Substitutions in a nanobody designed against an acyl carrier protein

The starting design is a 120-residue nanobody (VHH) that sits on a largely helical, acidic face of an acyl carrier protein from the Patescibacteria group. All structures and binding outcomes here are model predictions, and experiments might show otherwise.

Target sequence: MTDTEILEEIKAIIEKQFGIEHENIEEDMELDQDLNITDLEIDDLISAIEYKYDIKIPEEKAADLVKVSDLVAYVYENINKTI

Starting binder sequence: QVQLQESGGGLVQPGGSLRLSCTASESLSSLIRMGWYRQISGKERELVARIRIRRGGTDYSDSVKGRFTITRDNTKNTVYLQMNSLKRGDTAVYYCNARAFVRGGAEDIWGQGTQVTVSS

Modelled complex:
Amino acid sequence: MTDTEILEEIKAIIEKQFGIEHENIEEDMELDQDLNITDLEIDDLISAIEYKYDIKIPEEKAADLVKVSDLVAYVYENINKTI
Amino acid sequence: QVQLQESGGGLVQPGGSLRLSCTASESLSSLIRMGWYRQISGKERELVARIRIRRGGTDYSDSVKGRFTITRDNTKNTVYLQMNSLKRGDTAVYYCNARAFVRGGAEDIWGQGTQVTVSS
Repeated sequence: MTDTEILEEIKAIIEKQFGIEHENIEEDMELDQDLNITDLEIDDLISAIEYKYDIKIPEEKAADLVKVSDLVAYVYENINKTI
Repeated sequence: QVQLQESGGGLVQPGGSLRLSCTASESLSSLIRMGWYRQISGKERELVARIRIRRGGTDYSDSVKGRFTITRDNTKNTVYLQMNSLKRGDTAVYYCNARAFVRGGAEDIWGQGTQVTVSS
């Protein structure tokens, strides 16, 4: 999958889980400060991404996922490594 | 579905201590978070303490900070709540809670509850 396709899918997850309109989600936004997603909600989001893409995000890597683009980059880099 | 088994409740005098245990039927690393809520008679269920598993950290309600400590043992799939300096106001049913991502979304799983009674 391309990073553009992954971005659109992650926006859809965020919209579904938190009610943030797709058009108000930009890749350079911070999950906490720009999207007002709480720490507990970020934990839910990380788990949703793990489930959707069948990937694992180690706790130490999860702490570095601050922006929407960080999520996209992690998924892009890891989606094909477990085949 | 994740199953939770609680233990450790009981009757204790003010100033006493108890330790609650909650064992999950699967690895703690597969959960989003785990902890305890309590229901004081006549009130809504409220957070006591939790461990955030995905990104780390702990949360405590203000009423228990400095008195209660939550810890985990990944080898036993168990979370512990050490309750010190217990007060009559801590009397409640304590519920273990875990949050997991399952088909259809994240969901909360609850234990059966254990009574803690602080009385002289």

Numbering is sequential along each chain and follows no antibody scheme. In the binder's CDR1, Ile32 rests on target Asp43, Asp44 and Ser47. Binder Arg33, Arg50 and Arg52 gather around target Leu40. In CDR2, Arg52 forms a salt bridge to target Asp39, Arg54 to Glu50, and Arg55 to Asp39 and Asp43. In CDR3, Arg99 joins Arg33 in pairing with target Asp44, while Phe101 covers target Ser47, Ala48 and Tyr51. Each trial is compared with the baseline, the best design so far.

1. Two substitutions are made in CDR3: G104E and A106P. Gly104 has no stable target contact, and Ala106 only grazes target Asp44. The predicted outcome for binding is an improvement, and both enter the baseline. Pro106 now rests against Asp44, while Glu104 finds no lasting partner. Replacing a glycine and adding a proline may stiffen the loop, although their contributions cannot be separated.

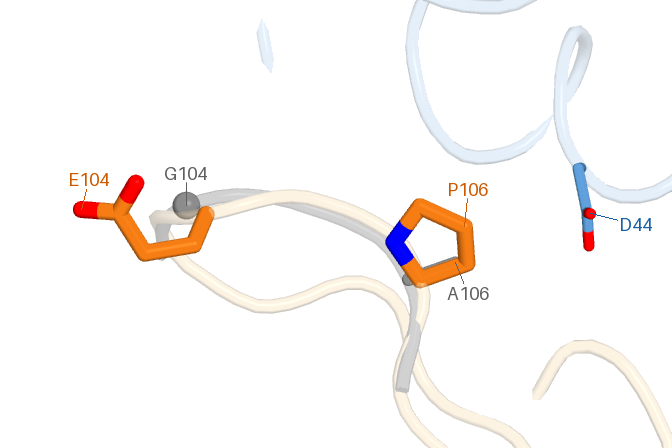
G104E and A106P near target Asp44, with old side chains gray, new ones orange and target residues blue. These views use one predicted model apiece and draw its polar contacts as dashes; only those that persist from model to model count as bonds in the text.

2. F101A removes the ring covering target Ser47, Ala48 and Tyr51, and R103F replaces an arginine that brushes Tyr51. The predicted affinity trails that of the baseline by a wide margin. Ala101 keeps Ser47 and Tyr51 but loses Ala48, Phe103 remains marginal, and a salt bridge from binder Arg72 to target Glu59 disappears. Alanine may be too small for this patch, though R103F could also contribute.

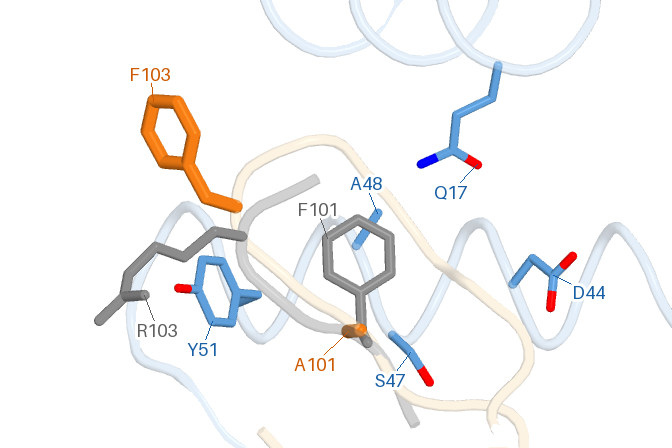
F101A and R103F with target Ser47, Ala48 and Tyr51.

3. R33E reverses a charge that lies against target Leu40 and pairs with Asp44, while R103V alters the faint contact with target Tyr51. The pair is predicted to be strongly detrimental to binding relative to the baseline. The variant cannot be placed reliably on the target. Repulsion between Glu33 and target Asp44 is a plausible cause.

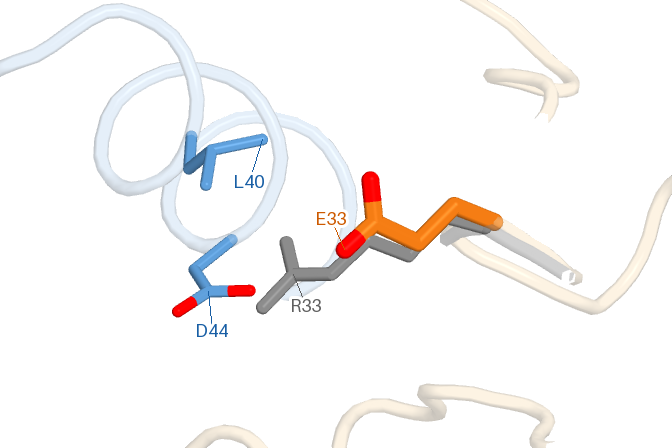
R33E laid onto the baseline pose, with target Leu40 and Asp44.

4. R33E is combined with R99L. Both arginines form salt bridges to target Asp44, and Arg33 also touches target Leu40. This variant is predicted to bind far less tightly than the baseline, and its orientation is uncertain. Asp44 would lose these positive partners and gain an acidic neighbour, which probably penalizes covering its carboxylate.

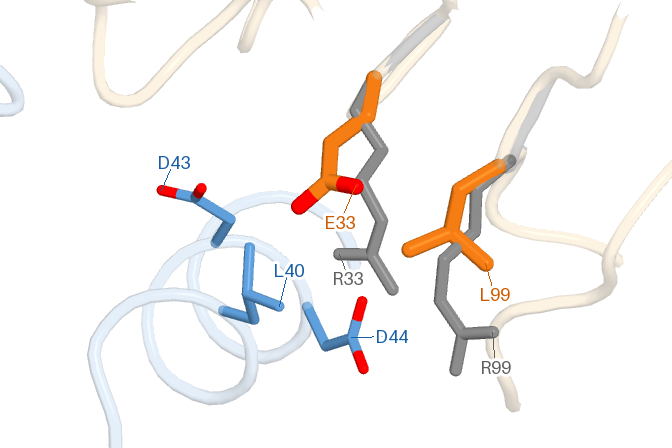
R33E and R99L laid onto the baseline pose, with target Leu40, Asp43 and Asp44.

5. R54E and G56Y alter CDR2, where Arg54 touches target Asp43 and pairs with Glu50, and the Gly56 backbone hydrogen-bonds to target Glu59. The mutant is expected to bind much less avidly than the baseline. No dependable binding geometry emerges. Glu54 would face like charges, and a tyrosine may not fit where glycine allowed a close approach.

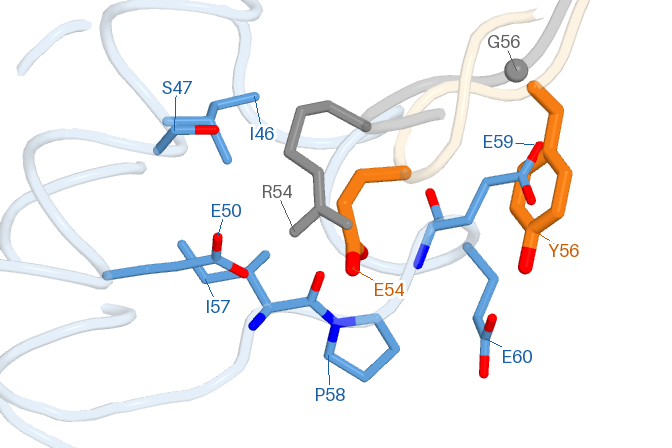
R54E and G56Y laid onto the baseline pose, with target Ile46, Glu50 and Glu59.

6. The binder receives R54I and R55K. Arg54 pairs with target Glu50. Arg55 bridges to target Asp39 and Asp43, hydrogen-bonds to the Asp39 backbone, and lies along Ile42, Ile46 and Ala62. The predicted outcome is a steep decline in binding, with no trustworthy placement. Isoleucine cannot form the Glu50 salt bridge, and lysine keeps the charge but lacks arginine's flat guanidinium group, so either could be responsible.

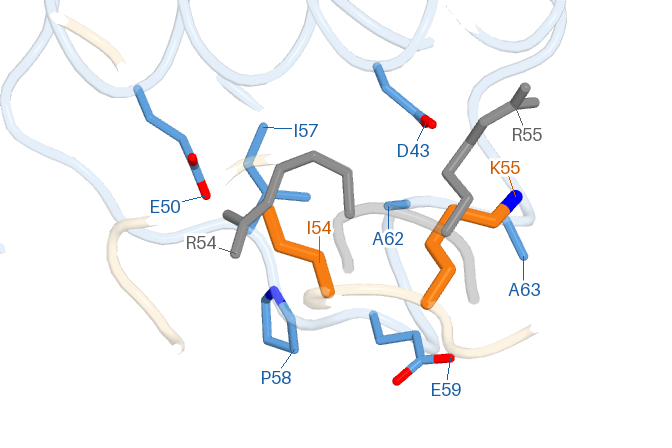
R54I and R55K laid onto the baseline pose, with target Asp43, Glu50 and Ala62.

7. R55K is paired with R103N, changing the arginine at target Asp39 and Asp43 and the one skimming target Tyr51. The computed affinity falls far short of the baseline's, and the new contacts cannot be assigned. Because Arg103 is peripheral, Lys55 is the likelier cause, suggesting that positive charge alone does not satisfy position 55.

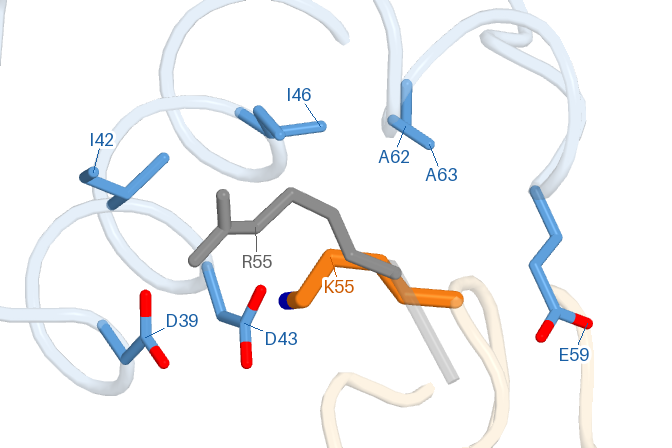
R55K laid onto the baseline pose, with target Asp39, Asp43, Ile46 and Ala62.

8. R33E replaces a partner of target Leu40 and Asp44, and F101W enlarges the ring over target Ser47, Ala48 and Tyr51. Relative to the baseline, the combination is expected to be highly detrimental to binding. The complex is poorly defined. R33E accompanies large losses in trials 3 and 4 as well, so little can be inferred about tryptophan itself.

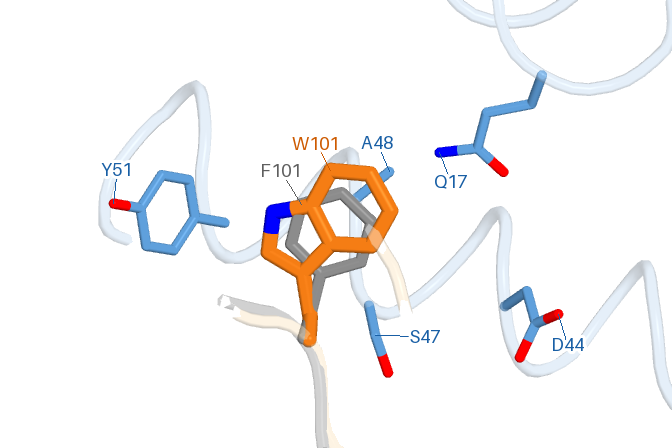
F101W laid onto the baseline pose, with target Ser47, Ala48 and Tyr51.

9. R54Q neutralizes the residue at target Asp43 and Glu50, and G56P replaces the glycine whose backbone bonds to target Glu59. As modelled, the variant binds far less tightly than the baseline and has no clear docking position. Glutamine cannot make a salt bridge, while proline lacks an amide hydrogen and restricts the backbone, so both attachments may be weakened.

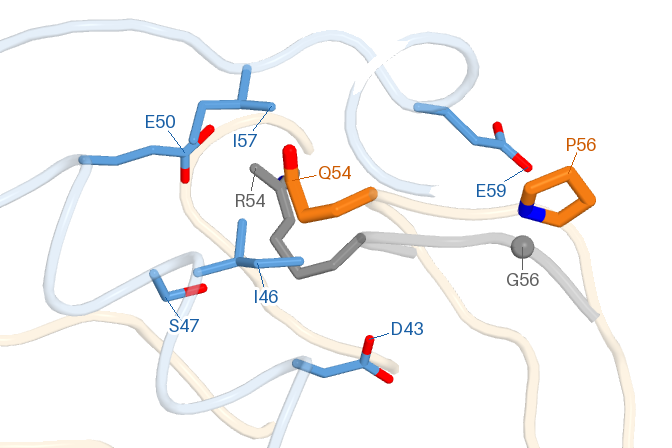
R54Q and G56P laid onto the baseline pose, with target Asp43, Glu50 and Glu59.

10. R54I and R55A replace the arginines that together pair with target Glu50, Asp39 and Asp43. The mutant is predicted to bind much less avidly than the baseline. Its interface is unresolved. Beyond the loss of charge, alanine probably leaves the surface around target Ile46 and Ala62 uncovered.

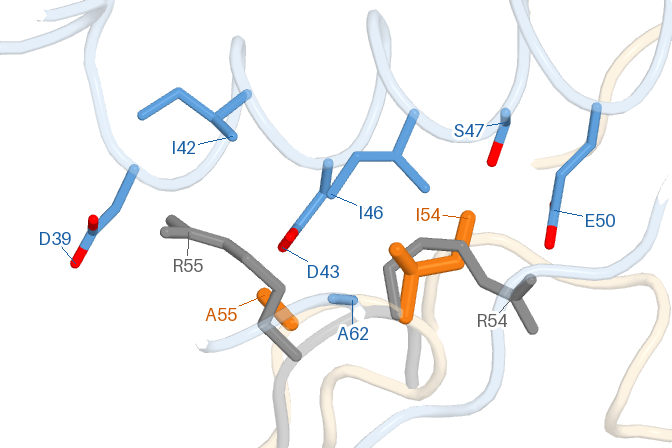
R54I and R55A laid onto the baseline pose, with target Asp39, Asp43, Ile46 and Glu50.

11. The binder receives R55Y and F101M. Arg55 engages target Asp39, Ile42, Asp43, Ile46 and Ala62, while Phe101 covers target Ser47, Ala48 and Tyr51. The predicted outcome for binding is an improvement, and both substitutions join the baseline. Met101 keeps the same partners, and Tyr55 lies against target Asp43, Glu59 and Ala62. Binder Arg52 moves its salt bridge from target Asp39 to Asp43. Binder Arg54 leaves Asp43, touches Glu59 and hydrogen-bonds to the target Ile57 backbone, while binder Ile32 loses target Asp44. Tyrosine may provide a flat packing surface that lysine and alanine lack, with Arg52 taking over the charge pairing, but its effect is not isolated from that of F101M.

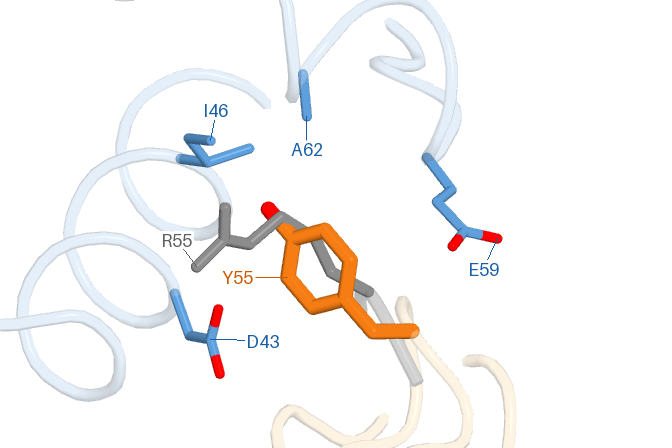
R55Y with the previous binder laid onto the new pose, showing target Asp43, Ile46, Glu59 and Ala62.

12. R103D and G105E make CDR3 more acidic. Arg103 only skims target Tyr51, and Gly105 has no persistent contact. The predicted affinity exceeds that of the baseline, and both are carried forward. Glu105 rests against target Lys16 and forms a salt bridge with it, whereas Asp103 has no regular partner. Binder Glu104 now meets target Tyr51, and binder Arg99 loses its packing against target Asp44 but keeps the salt bridge. The pair probably suits a locally positive spot on an otherwise acidic face.

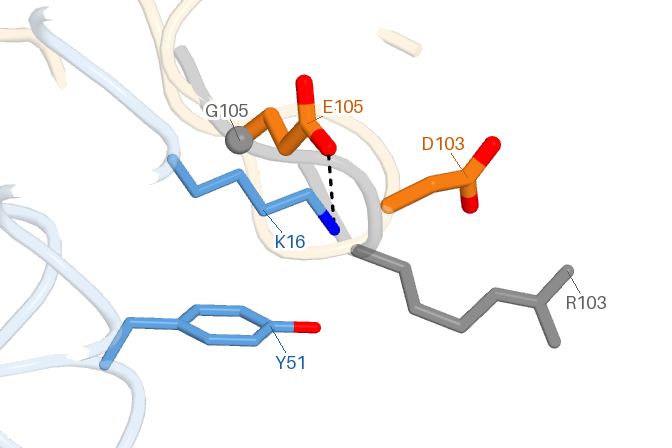
R103D and G105E with target Lys16 and Tyr51.

13. R52P replaces the arginine that touches target Leu40 and pairs with Asp43, and E104R reverses the charge beside target Tyr51. Together they are predicted to be severely detrimental to binding relative to the baseline. No reliable arrangement is found. Proline would remove the Asp43 salt bridge and may distort CDR2, while Arg104 might be unfavorable near target Lys16.

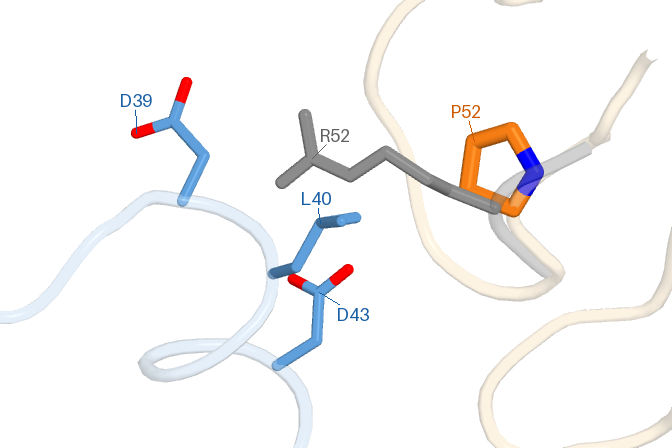
R52P laid onto the baseline pose, with target Asp39, Leu40 and Asp43.

14. R50W and R54F exchange arginines for aromatic residues. Arg50 touches target Leu40, while Arg54 lies along target Ile46 and Glu59, pairs with Glu50 and bonds to the Ile57 backbone. This variant is computed to bind far less tightly than the baseline, and its placement is doubtful. Phenylalanine cannot supply those polar interactions, and tryptophan may crowd Leu40.

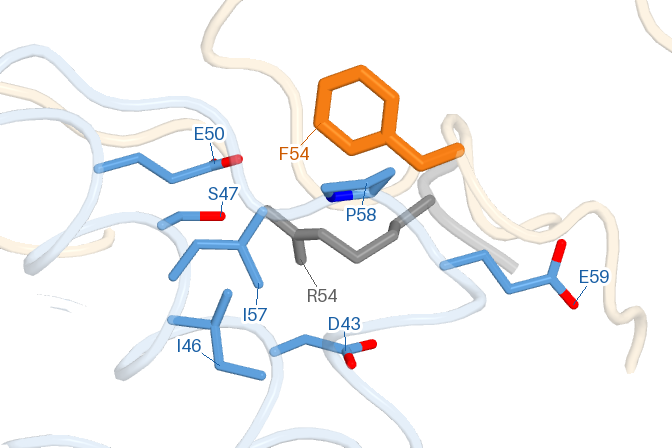
R54F laid onto the baseline pose, with target Ile46, Glu50, Ile57 and Glu59.

15. R33K and E104D both preserve charge. Arg33 pairs with target Asp44, touches Leu40 and hydrogen-bonds to its backbone, while Glu104 rests on target Tyr51. The mutant is expected to bind much less avidly than the baseline. Its contacts remain undetermined. Lysine may be unable to span Asp44 and the Leu40 backbone as arginine does, and the shorter aspartate may not reach Tyr51.

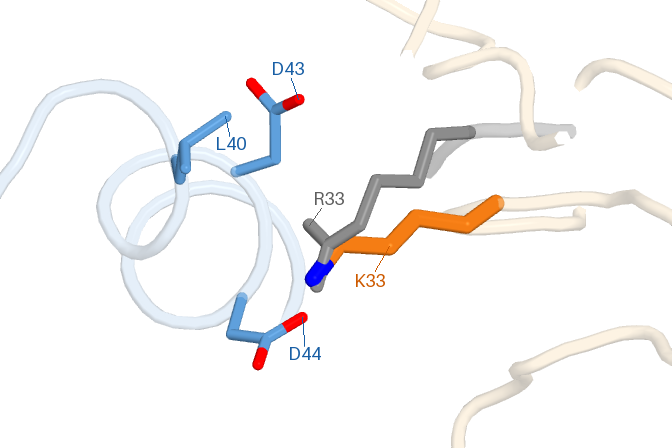
R33K with target Leu40, Asp43 and Asp44.

16. Two substitutions are made in CDR1: I32P and R33T. Ile32 contacts target Asp43 and Ser47, and Arg33 engages target Leu40 and Asp44. The predicted outcome is a large decline in binding, without a well-defined complex. Threonine is short and uncharged, so the salt bridge would be lost, and proline may reshape the loop.

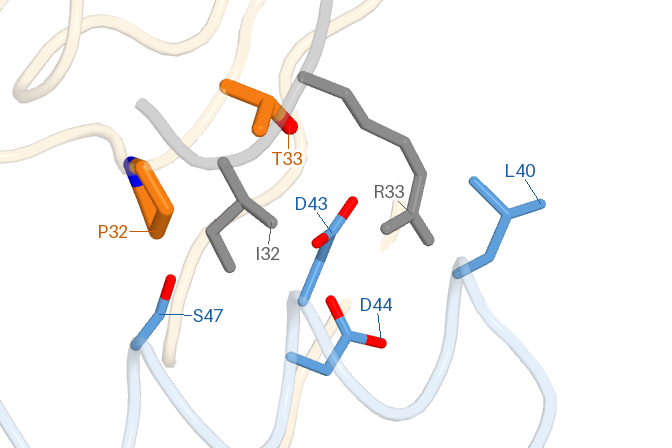
I32P and R33T with target Leu40, Asp43, Asp44 and Ser47.

The best design is the baseline established in trial 12, carrying R55Y, F101M, R103D, G104E, G105E and A106P. It is predicted to bind far better than the starting design, and its interface is modelled with confidence.

Final binder sequence: QVQLQESGGGLVQPGGSLRLSCTASESLSSLIRMGWYRQISGKERELVARIRIRYGGTDYSDSVKGRFTITRDNTKNTVYLQMNSLKRGDTAVYYCNARAMVDEEPEDIWGQGTQVTVSS

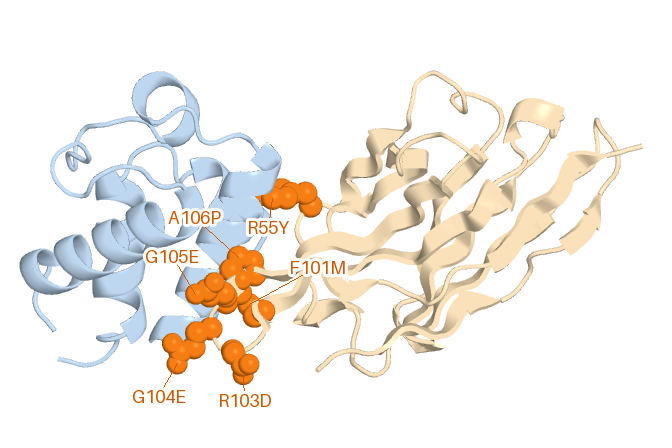
The final complex, with the target pale blue, the binder pale orange and side chains that differ from the start as orange spheres.

The predictions favor a binder that meets the target's acidic centre with arginines: Arg33 and Arg99 at target Asp44, Arg52 at target Asp43, and Arg54 at target Glu50. Arg33 and Arg54 also bond to the target backbone, and binder Ile32 and Arg50 add packing. Around this core, the favored binder residues are a large, flat side chain such as tyrosine at 55 and a sizeable hydrophobic one, methionine or phenylalanine, at 101. At the CDR3 edge they are Glu104 against target Tyr51, Glu105 at target Lys16, and Pro106 against target Gln17 and Asp44.

The predictions disfavor replacing the core arginines, even with lysine at 33, as well as placing lysine or alanine at 55, alanine at 101, tyrosine at 56, or proline at 32, 52 or 56. Because every trial changes two residues, these preferences for individual positions remain inferences.